An aspartate flanked by a phenylalanine and an isoleucine is the most distinctive residue of this site on the cysteine-rich CPCC domain-containing protein from Paenibacillus. It sits on a strand, amid a mix of acidic and hydrophobic side chains. The binder is an antibody Fv. All structures and binding changes here are model predictions, not experimental observations.

Target: MKGEKMNSEYCNVCGLKLDEIPSSFDICPCCGVMWGYEDQNKRSLMKFREEWIEKGCKWFDEEERPNKWDAKVQLAQIGIYIYV

Starting binder: VH: QVQLQQSGTELMRPGASVKISCKAFGYDHKYQIVNWMKQRPGQGLDWIGYIVLIIDAVTNNRKFKGKATLTVDRSSSTAYMELSSLTSEDSAVYYCARLDLKSKALDYWGQGTLVTVSA VL: DIVLTQSPTYLAVSLGQRATISCRASESVTKYSRRRLHWYQQKPGQPPKLLIYRASRLESGIPARFSGSGSRTDFTLTINPVETDDVATYYCQQSSSTPPTFGSGTKLEIK

A model of the two together, with the target as the first chain:
């Protein structure tokens, strides 16, 4: 299956693939950000991401976490590279 | 431990306005999203809108635009709904309910506020 | 708006038997690859009470005789066995699209 460039939407904080544009005031199941609020400006978005990473990239809703999940791979989807 | 306490029964005349309160207790997350529903006697539920308490952000059902106004007093964690220009069609029980941030279900409900509009 | 059609409107079931309530959505109730279809019980004079979330997850404190299943647009609430405490009206509700909407309700009675 060839899928070079998908027109897919991602959480701007943690890189979770959403497959649609996130709705304002919904909560990302991965990082717990409220879309349309904490991710609206660069400073607050970066602060939220750094705190999330510092706390170990924990899922807000553990029921939704994939069995084989890697925070580095997910963050790379939005151009964020970490070495842990 | 999470509780929503609503204001009491309102007996109103046509053309008046009424403001219903919903005070939230016992929650442990900074985001509290309060939804409002209307239920006429013997009928189902209509969603009116929600308000995000900490940021005072409102989303309304267009069916209730101009009828229902949602506000919050953040210092007391109390959500309000004001119904304007009351008619007999507004006679109903009105519920507030908390949105669970994980499931997106309404997991805690207020006890309901009966509004009766009669000539 | 997503329309939720429940059937039957009225359901009479003998004590100890199985009750099955259907909810059909006019379009998929999936958001971010998650089913956002929930079930509530409402007794006269009381607010609705959450039973099942995300189609099949049992809410804490709800007896295991309640269960939910379904996919995309067709959902089922099952009560097995039916007990006298289950006399109530049952609503499905979607939270995948704005406005969130409720089904028209199914009234369960003991025959």
């Amino acid at each position: 299956m060839k899928g070079e460039k998908m027109n897919s939407e991602y959480c701007n904080v943690c890189g979770l693939k959403l497959d649609e544009i996130p709705s304002s005031f919904d909560i990302c199941p991965c990082c717990g950000v409220m879309w349309g609020y904490e991710d609206q400006n660069k400073r607050s978005l970066m602060k939220f991401r750094e705190e999330w990473i510092e706390k170990g990239c924990k899922w807000f809703d553990e029921e939704e976490r994939p069995n084989k999940w890697d925070a580095k791979v997910q963050l790379a989807q939005i151009g964020i590279y970490i070495y842990v | 431990q999470v509780q929503l306490q609503q204001s009491g029964t309102e007996l109103m005349r046509p053309g008046a306005s009424v403001k219903i309160s919903c005070k939230a207790f016992g929650y442990d997350h900074k985001y509290q999203i309060v939804n409002w529903m209307k239920q006429r006697p013997g009928q189902g539920l209509d969603w009116i809108g929600y308000i995000v308490l900490i940021i005072d952000a409102v989303t309304n059902n267009r069916k209730f635009k101009g009828k229902a106004t949602l506000t919050v007093d953040r210092s007391s964690s109390t959500a309000y709904m004001e119904l304007s220009s009351l008619t007999s069609e507004d006679s109903a029980v009105y519920y507030c309910a908390r949105l669970d941030l994980k499931s997106k279900a309404l997991d805690y409900w207020g006890q309901g506020t009966l509004v009766t509009v009669s000539a | 708006d997503i329309v939720l059609t429940q059937s039957p409107t009225y359901l009479a079931v003998s004590l100890g038997q199985r009750a099955t309530i259907s909810c059909r959505a006019s379009e998929s109730v999936t958001k971010y690859s998650r089913r956002r279809l929930h079930w509530y019980q409402q007794k006269p004079g009381q607010p609705p009470k959450l039973l099942i979330y995300r189609a099949s997850r049992l809410e804490s404190g709800i007896p295991a005789r309640f269960s939910g299943s379904g996919s995309r647009t067709d959902f089922t609430l099952t009560i097995n066995p039916v007990e006298t405490d289950d006399v109530a009206t049952y609503y499905c509700q979607q939270s995948s699209s704005t406005p969130p909407t409720f089904g028209s309700g199914t009234k369960l009675e003991i025959k």

Binder residues are marked HC (heavy chain) or LC (light chain) and numbered sequentially along each chain; unmarked residues belong to the target. Each mutant is built on and compared with the reference, the best design up to that point.

## Mutant 1

The predicted outcome of HC L101M + HC K104L + LC Y32R is a large loss of binding. In the reference, HC Leu101 lies against Ile27 and Phe60, and HC Lys104 pairs with Asp26. LC Tyr32, in CDR-L1, nestles among Leu18, Pro22 and Trp35 while hydrogen-bonding to Glu20, Ser23 and Asp26. The mutant cannot be placed reliably, so its contacts are unknown.

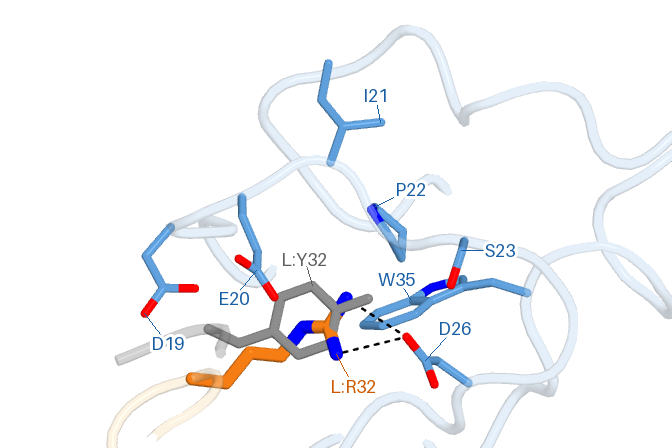
LC Y32R near Glu20, Pro22, Asp26 and Trp35, with the old side chain gray, the new one orange and target residues blue. The close-ups each come from a single predicted structure, whose polar contacts are dashed; the text follows the consensus of the predictions, so the two can differ.

## Mutant 2

Introduced together, HC Y31K + HC A57Y + HC K102G compromise predicted affinity. In CDR-H1, HC Lys31 gains a salt bridge to Glu38 but lacks the tyrosine's contact with Ile27, and neighboring HC Lys30 loses its own bridge to Glu38. HC Tyr57 still meets Phe25, while HC Gly102 all but leaves Phe60 and Asp61. The new bridge seems merely to replace the old one as packing is lost.

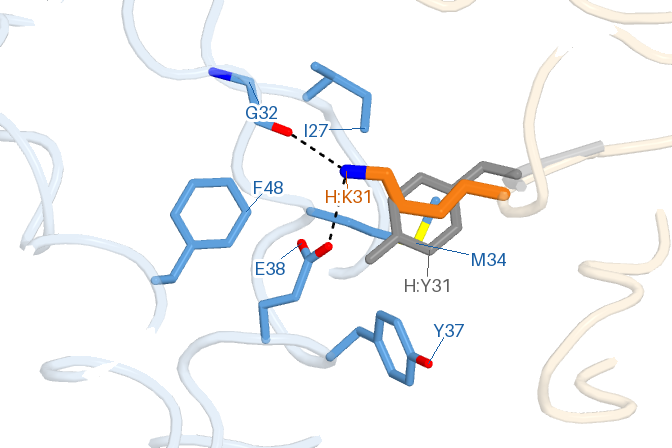
HC Y31K beside Ile27, Met34, Tyr37 and Glu38.

## Mutant 3

The LC R34K + LC R54K edits are predicted to be neutral for affinity. LC Lys54, in CDR-L2, keeps the arginine's salt bridges to Asp61, Glu63 and Glu64, suggesting that either cation serves. LC Lys34 still touches Glu64 but gives up its salt bridge and the Pro29 contact.

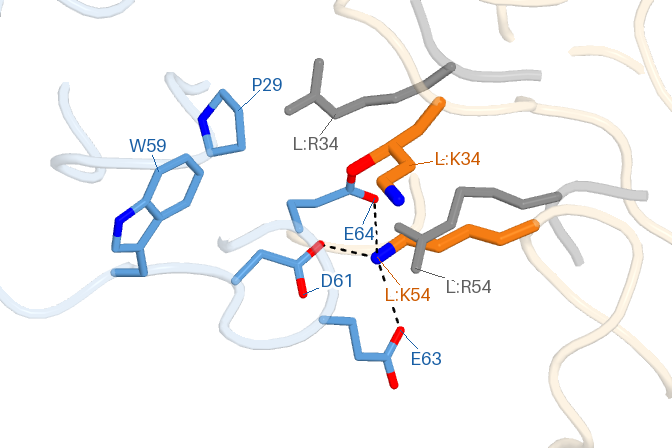
LC R54K and LC R34K with Pro29, Asp61, Glu63 and Glu64.

## Mutant 4

Computationally, the binder carrying HC Y31R + HC V52A compares very unfavorably with the reference. HC Arg31 displaces HC Lys30 as the partner of Glu38 and reproduces none of the tyrosine's packing. In CDR-H2, HC Ala52 falls short of Phe25 and Met34, which valine reaches. Both edits probably uncover hydrophobic surface.

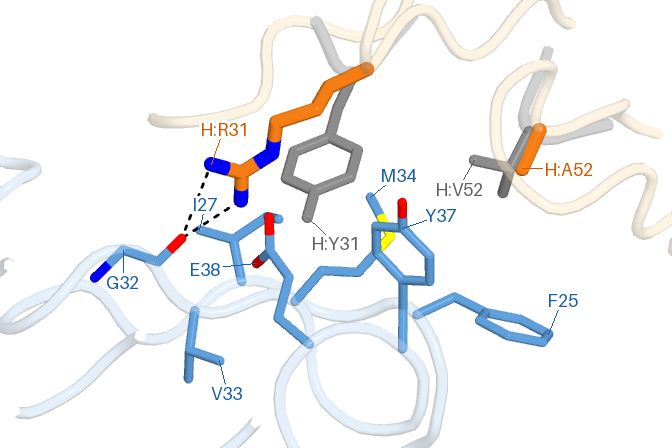
HC Y31R and HC V52A with Phe25, Met34, Tyr37 and Glu38.

## Mutant 5

For HC K102H + LC K31N, the modelled interface binds much worse. HC His102 keeps Phe60 but loses Asp61. LC Asn31 reduces the Glu20 salt bridge to a hydrogen bond and releases Ser23, while adjacent LC Tyr32 loses Pro22, Ser23 and Asp26. Removing these lysines may both weaken attraction to the acidic surface and unsettle CDR-L1.

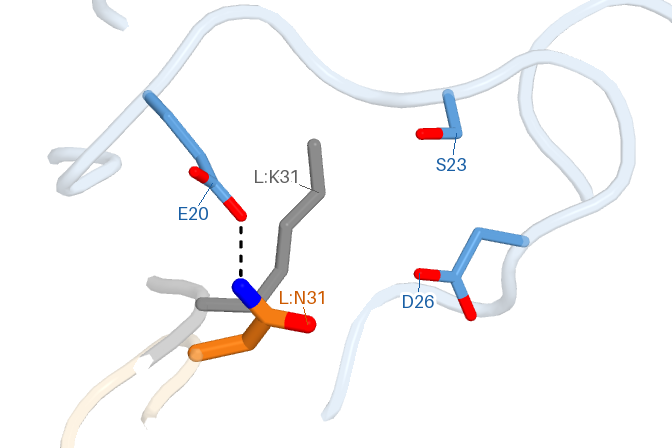
LC K31N near Glu20, Ser23 and Asp26.

## Mutant 6

Relative to the reference, HC A57T + LC Y32F gives a poorer predicted binder. HC Thr57 meets Phe25 as alanine does. LC Phe32 stays against Leu18, Pro22 and Trp35 but forms none of the tyrosine's hydrogen bonds, making the missing hydroxyl the likelier cause.

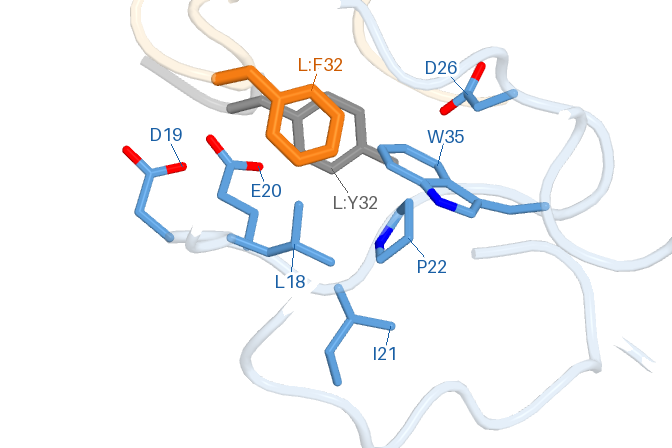
LC Y32F among Leu18, Pro22, Asp26 and Trp35.

## Mutant 7

The predicted outcome of HC V52I + LC S33G is a gain in binding. HC Ile52 covers Phe25 and Met34 as valine does, and its extra carbon may fill the space better. LC Gly33 gives up only a glancing contact with Asp19, and HC Tyr31 slips off Ile27. The contacts do not show which edit helps. Both carry forward in the new reference.

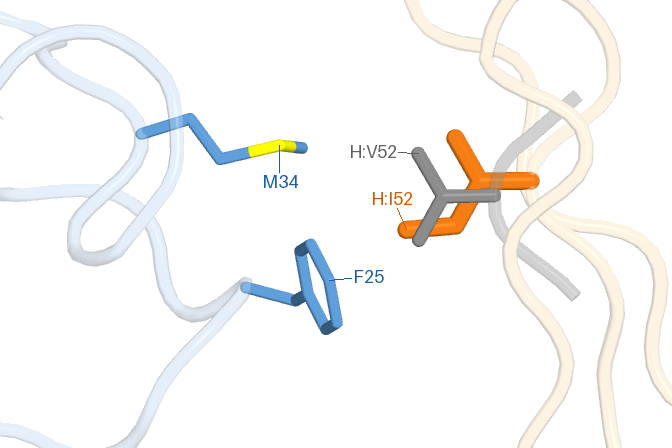
HC V52I against Phe25 and Met34.

## Mutant 8

With HC H29G + HC L101E + LC R34M, predicted affinity is compromised. HC Gly29 loses the histidine's contact with Phe60, and HC Glu101 sets a charge against nonpolar Ile27 and Phe60. LC Met34 touches Glu64 but cannot form a salt bridge. LC Lys31 also loses its bridge to Glu20, and LC Tyr32 its hydrogen bonds to Glu20 and Asp26, so no single cause stands out.

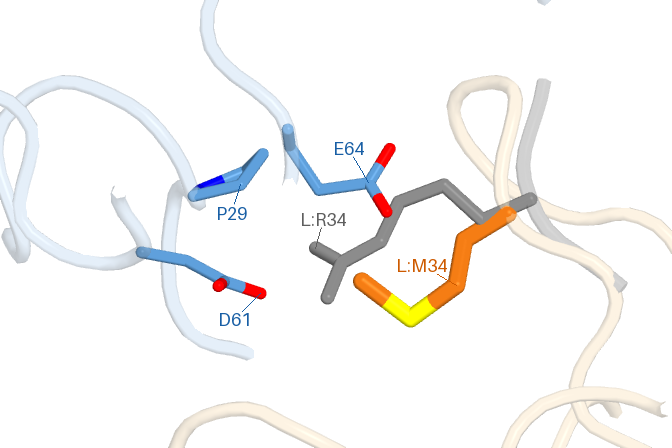
LC R34M near Pro29, Asp61 and Glu64.

## Mutant 9

The HC I33F + HC L101E edits are neutral for predicted affinity. HC Phe33, in CDR-H1, reaches Met34, whereas isoleucine makes no lasting contact. HC Glu101 retains Ile27 and Phe60, though HC His29 leaves Phe60. Either glutamate is tolerated here or the new ring offsets its cost.

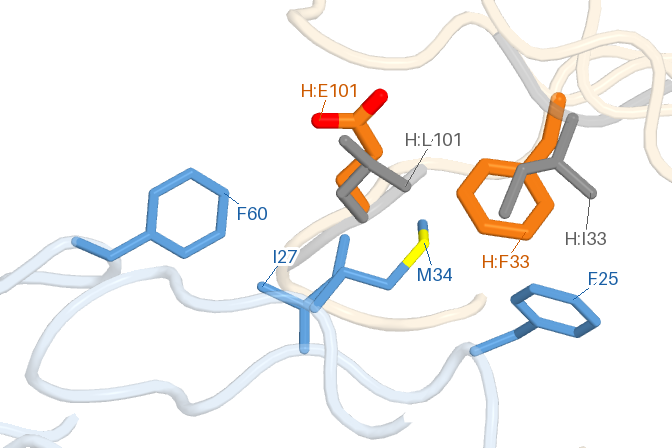
HC L101E and HC I33F with Phe25, Ile27, Met34 and Phe60.

## Mutant 10

Computationally, LC K31Y + LC Y53N compares very unfavorably with the reference. LC Tyr31 abandons Glu20 and Ser23 to bond with Asp26, while HC Lys104 and LC Tyr32 both lose their bonds to that aspartate. The new ring may be crowding them out. In the framework, LC Asn53 also loses the tyrosine's hydrogen bond and packing with Glu63.

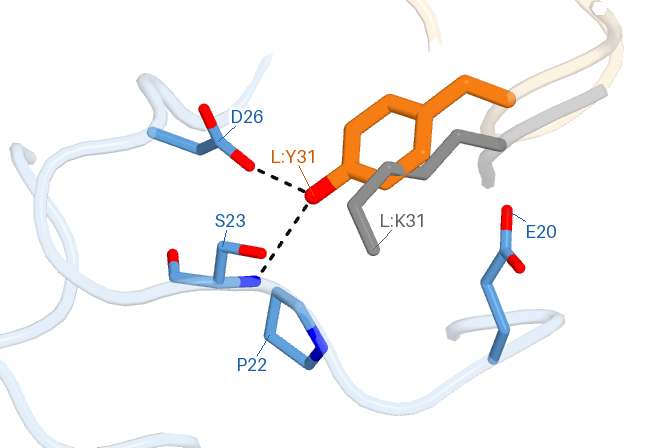
LC K31Y near Glu20, Ser23 and Asp26.

## Mutant 11

For HC K102F + LC R54H, the interface is predicted to bind far worse. HC Phe102 still lies against Phe60 and Asp61, but without lysine's charge. LC His54, shorter than arginine and mostly neutral, loses Asp61, Glu63 and Glu64 altogether. Leaving this acidic cluster without its shared partner plausibly explains much of the drop.

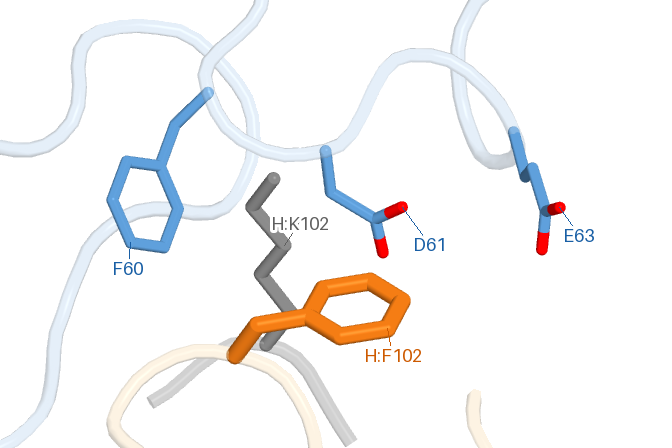
HC K102F beside Phe60, Asp61 and Glu63.

## Mutant 12

HC H29K + LC R36T + LC R54K yields a predicted binder equivalent to the reference. LC Lys54 again holds the acidic cluster. HC Lys29 leaves Phe60, LC Thr36 loses the arginine's bridge to Asp26, and LC Arg34 loses its bridge to Glu64. These contacts may be dispensable, or offset by new CDR-L1 backbone hydrogen bonds to Asp19.

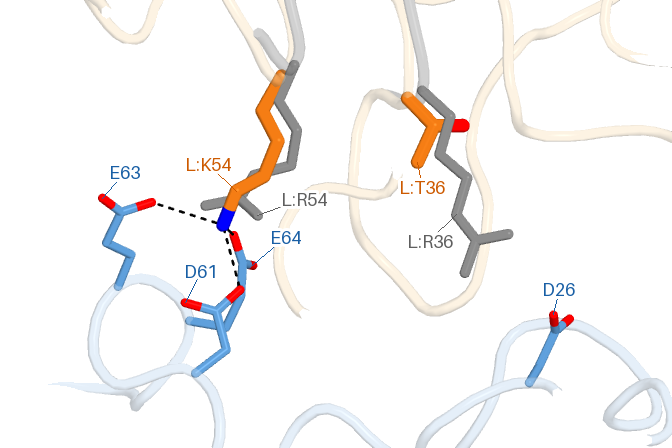
LC R54K and LC R36T with Asp26, Asp61, Glu63 and Glu64.

## Mutant 13

The predicted outcome of HC I33F + HC D100N + HC K104R is a gain in binding. HC Phe33 adds contact with Phe25 and Met34. In CDR-H3, HC Arg104 keeps the Asp26 salt bridge and also lies against that residue. HC Asn100, like the aspartate it replaces, makes no lasting contact, but it removes a negative charge near an acidic target. Any of these could contribute, and all carry forward in the new reference.

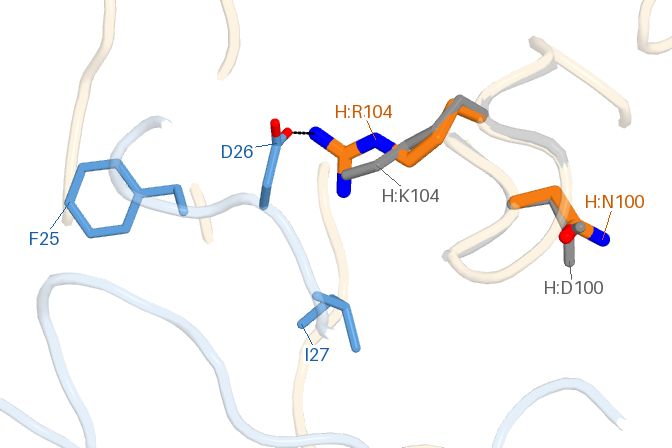
HC K104R and HC D100N near Phe25, Asp26 and Ile27.

## Mutant 14

Introduced into the binder, HC K30R + LC T98E conserves predicted affinity. HC Arg30 bridges to Glu38 just as lysine does. LC position 98, in CDR-L3, stays clear of the target with either side chain, which probably explains why an acid is tolerated.

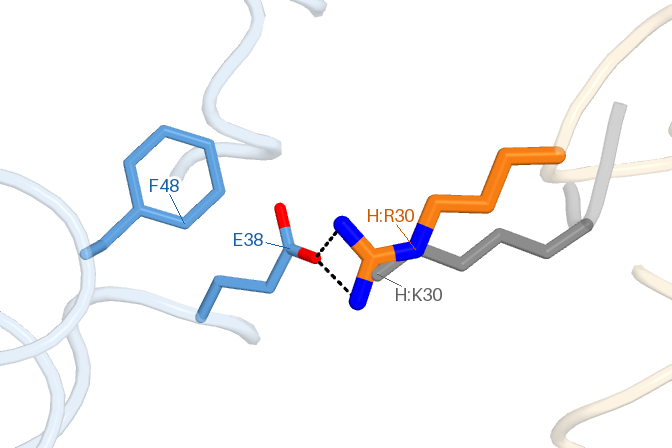
HC K30R near Glu38 and Phe48.

## Mutant 15

The HC L53I + HC L101E + LC R34M edits reduce predicted affinity. HC position 53 stays out of contact, HC Glu101 retains Ile27 and Phe60, and HC Phe33 comes away from Phe25. LC Met34 again forfeits the Glu64 salt bridge. As in mutant 8, adding an acid while removing a base may suit this negative surface poorly.

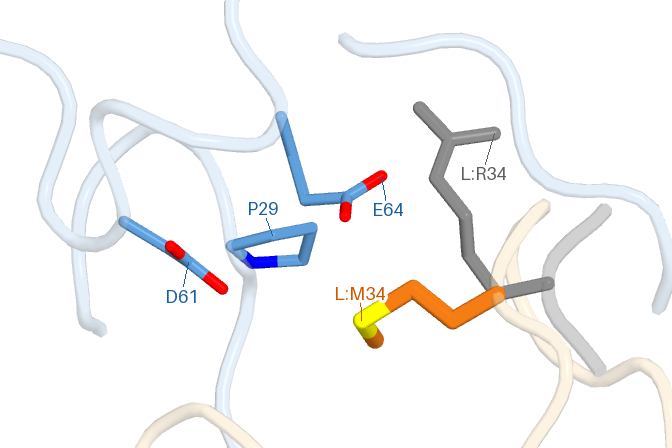
LC R34M with Pro29, Asp61 and Glu64.

## Mutant 16

Computationally, HC K30R + HC I54D + HC A57V binds comparably to the reference. HC Arg30 keeps Glu38 and adds a hydrogen bond to the Gly32 backbone. HC position 54 remains off the target, and HC Val57 meets Phe25 as alanine does, so the interface changes little.

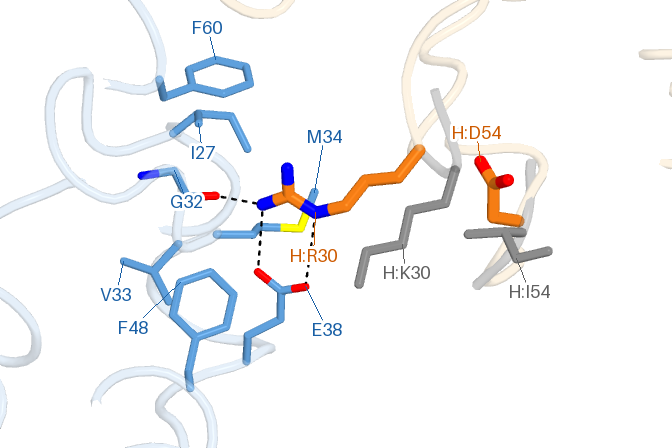
HC K30R and HC I54D near Gly32, Met34 and Glu38.

## Mutant 17

For HC Y31D + LC R57S, the modelled interface binds worse. HC Asp31 loses the tyrosine's hold on Met34, Tyr37 and Glu38, and HC Lys30 loses its Glu38 bridge, perhaps because the two acids repel. In CDR-L2, LC Ser57 only grazes Glu63, where arginine forms a salt bridge.

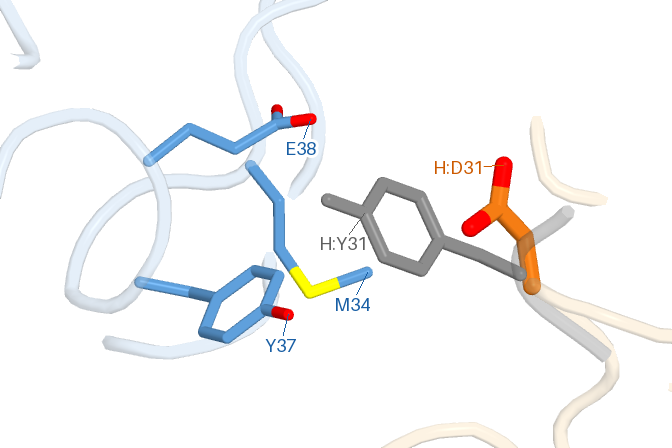
HC Y31D beside Met34, Tyr37 and Glu38.

## What the target wants

The best design is mutant 13, which carries HC I33F + HC V52I + HC D100N + HC K104R + LC S33G. It has a confidently modelled interface and is predicted to bind far better than the starting binder.

Final binder: VH: QVQLQQSGTELMRPGASVKISCKAFGYDHKYQFVNWMKQRPGQGLDWIGYIILIIDAVTNNRKFKGKATLTVDRSSSTAYMELSSLTSEDSAVYYCARLNLKSRALDYWGQGTLVTVSA VL: DIVLTQSPTYLAVSLGQRATISCRASESVTKYGRRRLHWYQQKPGQPPKLLIYRASRLESGIPARFSGSGSRTDFTLTINPVETDDVATYYCQQSSSTPPTFGSGTKLEIK

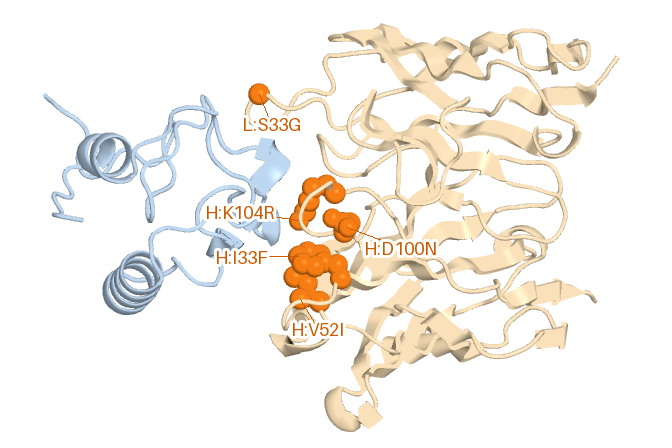
The final complex, with the target pale blue, the binder pale orange and side chains that differ from the start as orange spheres.

Although edits are only tested in combination, the predictions favor hydrophobic bulk over Phe25 and Met34, from HC Phe33 and HC Ile52. They also favor tyrosine at HC 31 and LC 32, where a ring supplies packing and a hydroxyl can bond to a nearby acid. HC Leu101 and HC Lys102 cover Phe60, and LC Tyr53 and LC Arg57 hold Glu63.

Around these, the predictions favor long cations: arginine or lysine at LC 54 for the Asp61, Glu63 and Glu64 cluster and at HC 30 for Glu38, lysine at LC 31 for Glu20, and arginine at HC 104 for Asp26. HC 29, HC 54, HC 57, LC 36 and LC 98 appear more forgiving.

The changes to avoid, on these predictions, are replacing HC Tyr31 or LC Tyr32, shrinking HC 52, removing the charge at LC 31, LC 54 or HC 102, and pairing an acid at HC 101 with a neutral residue at LC 34.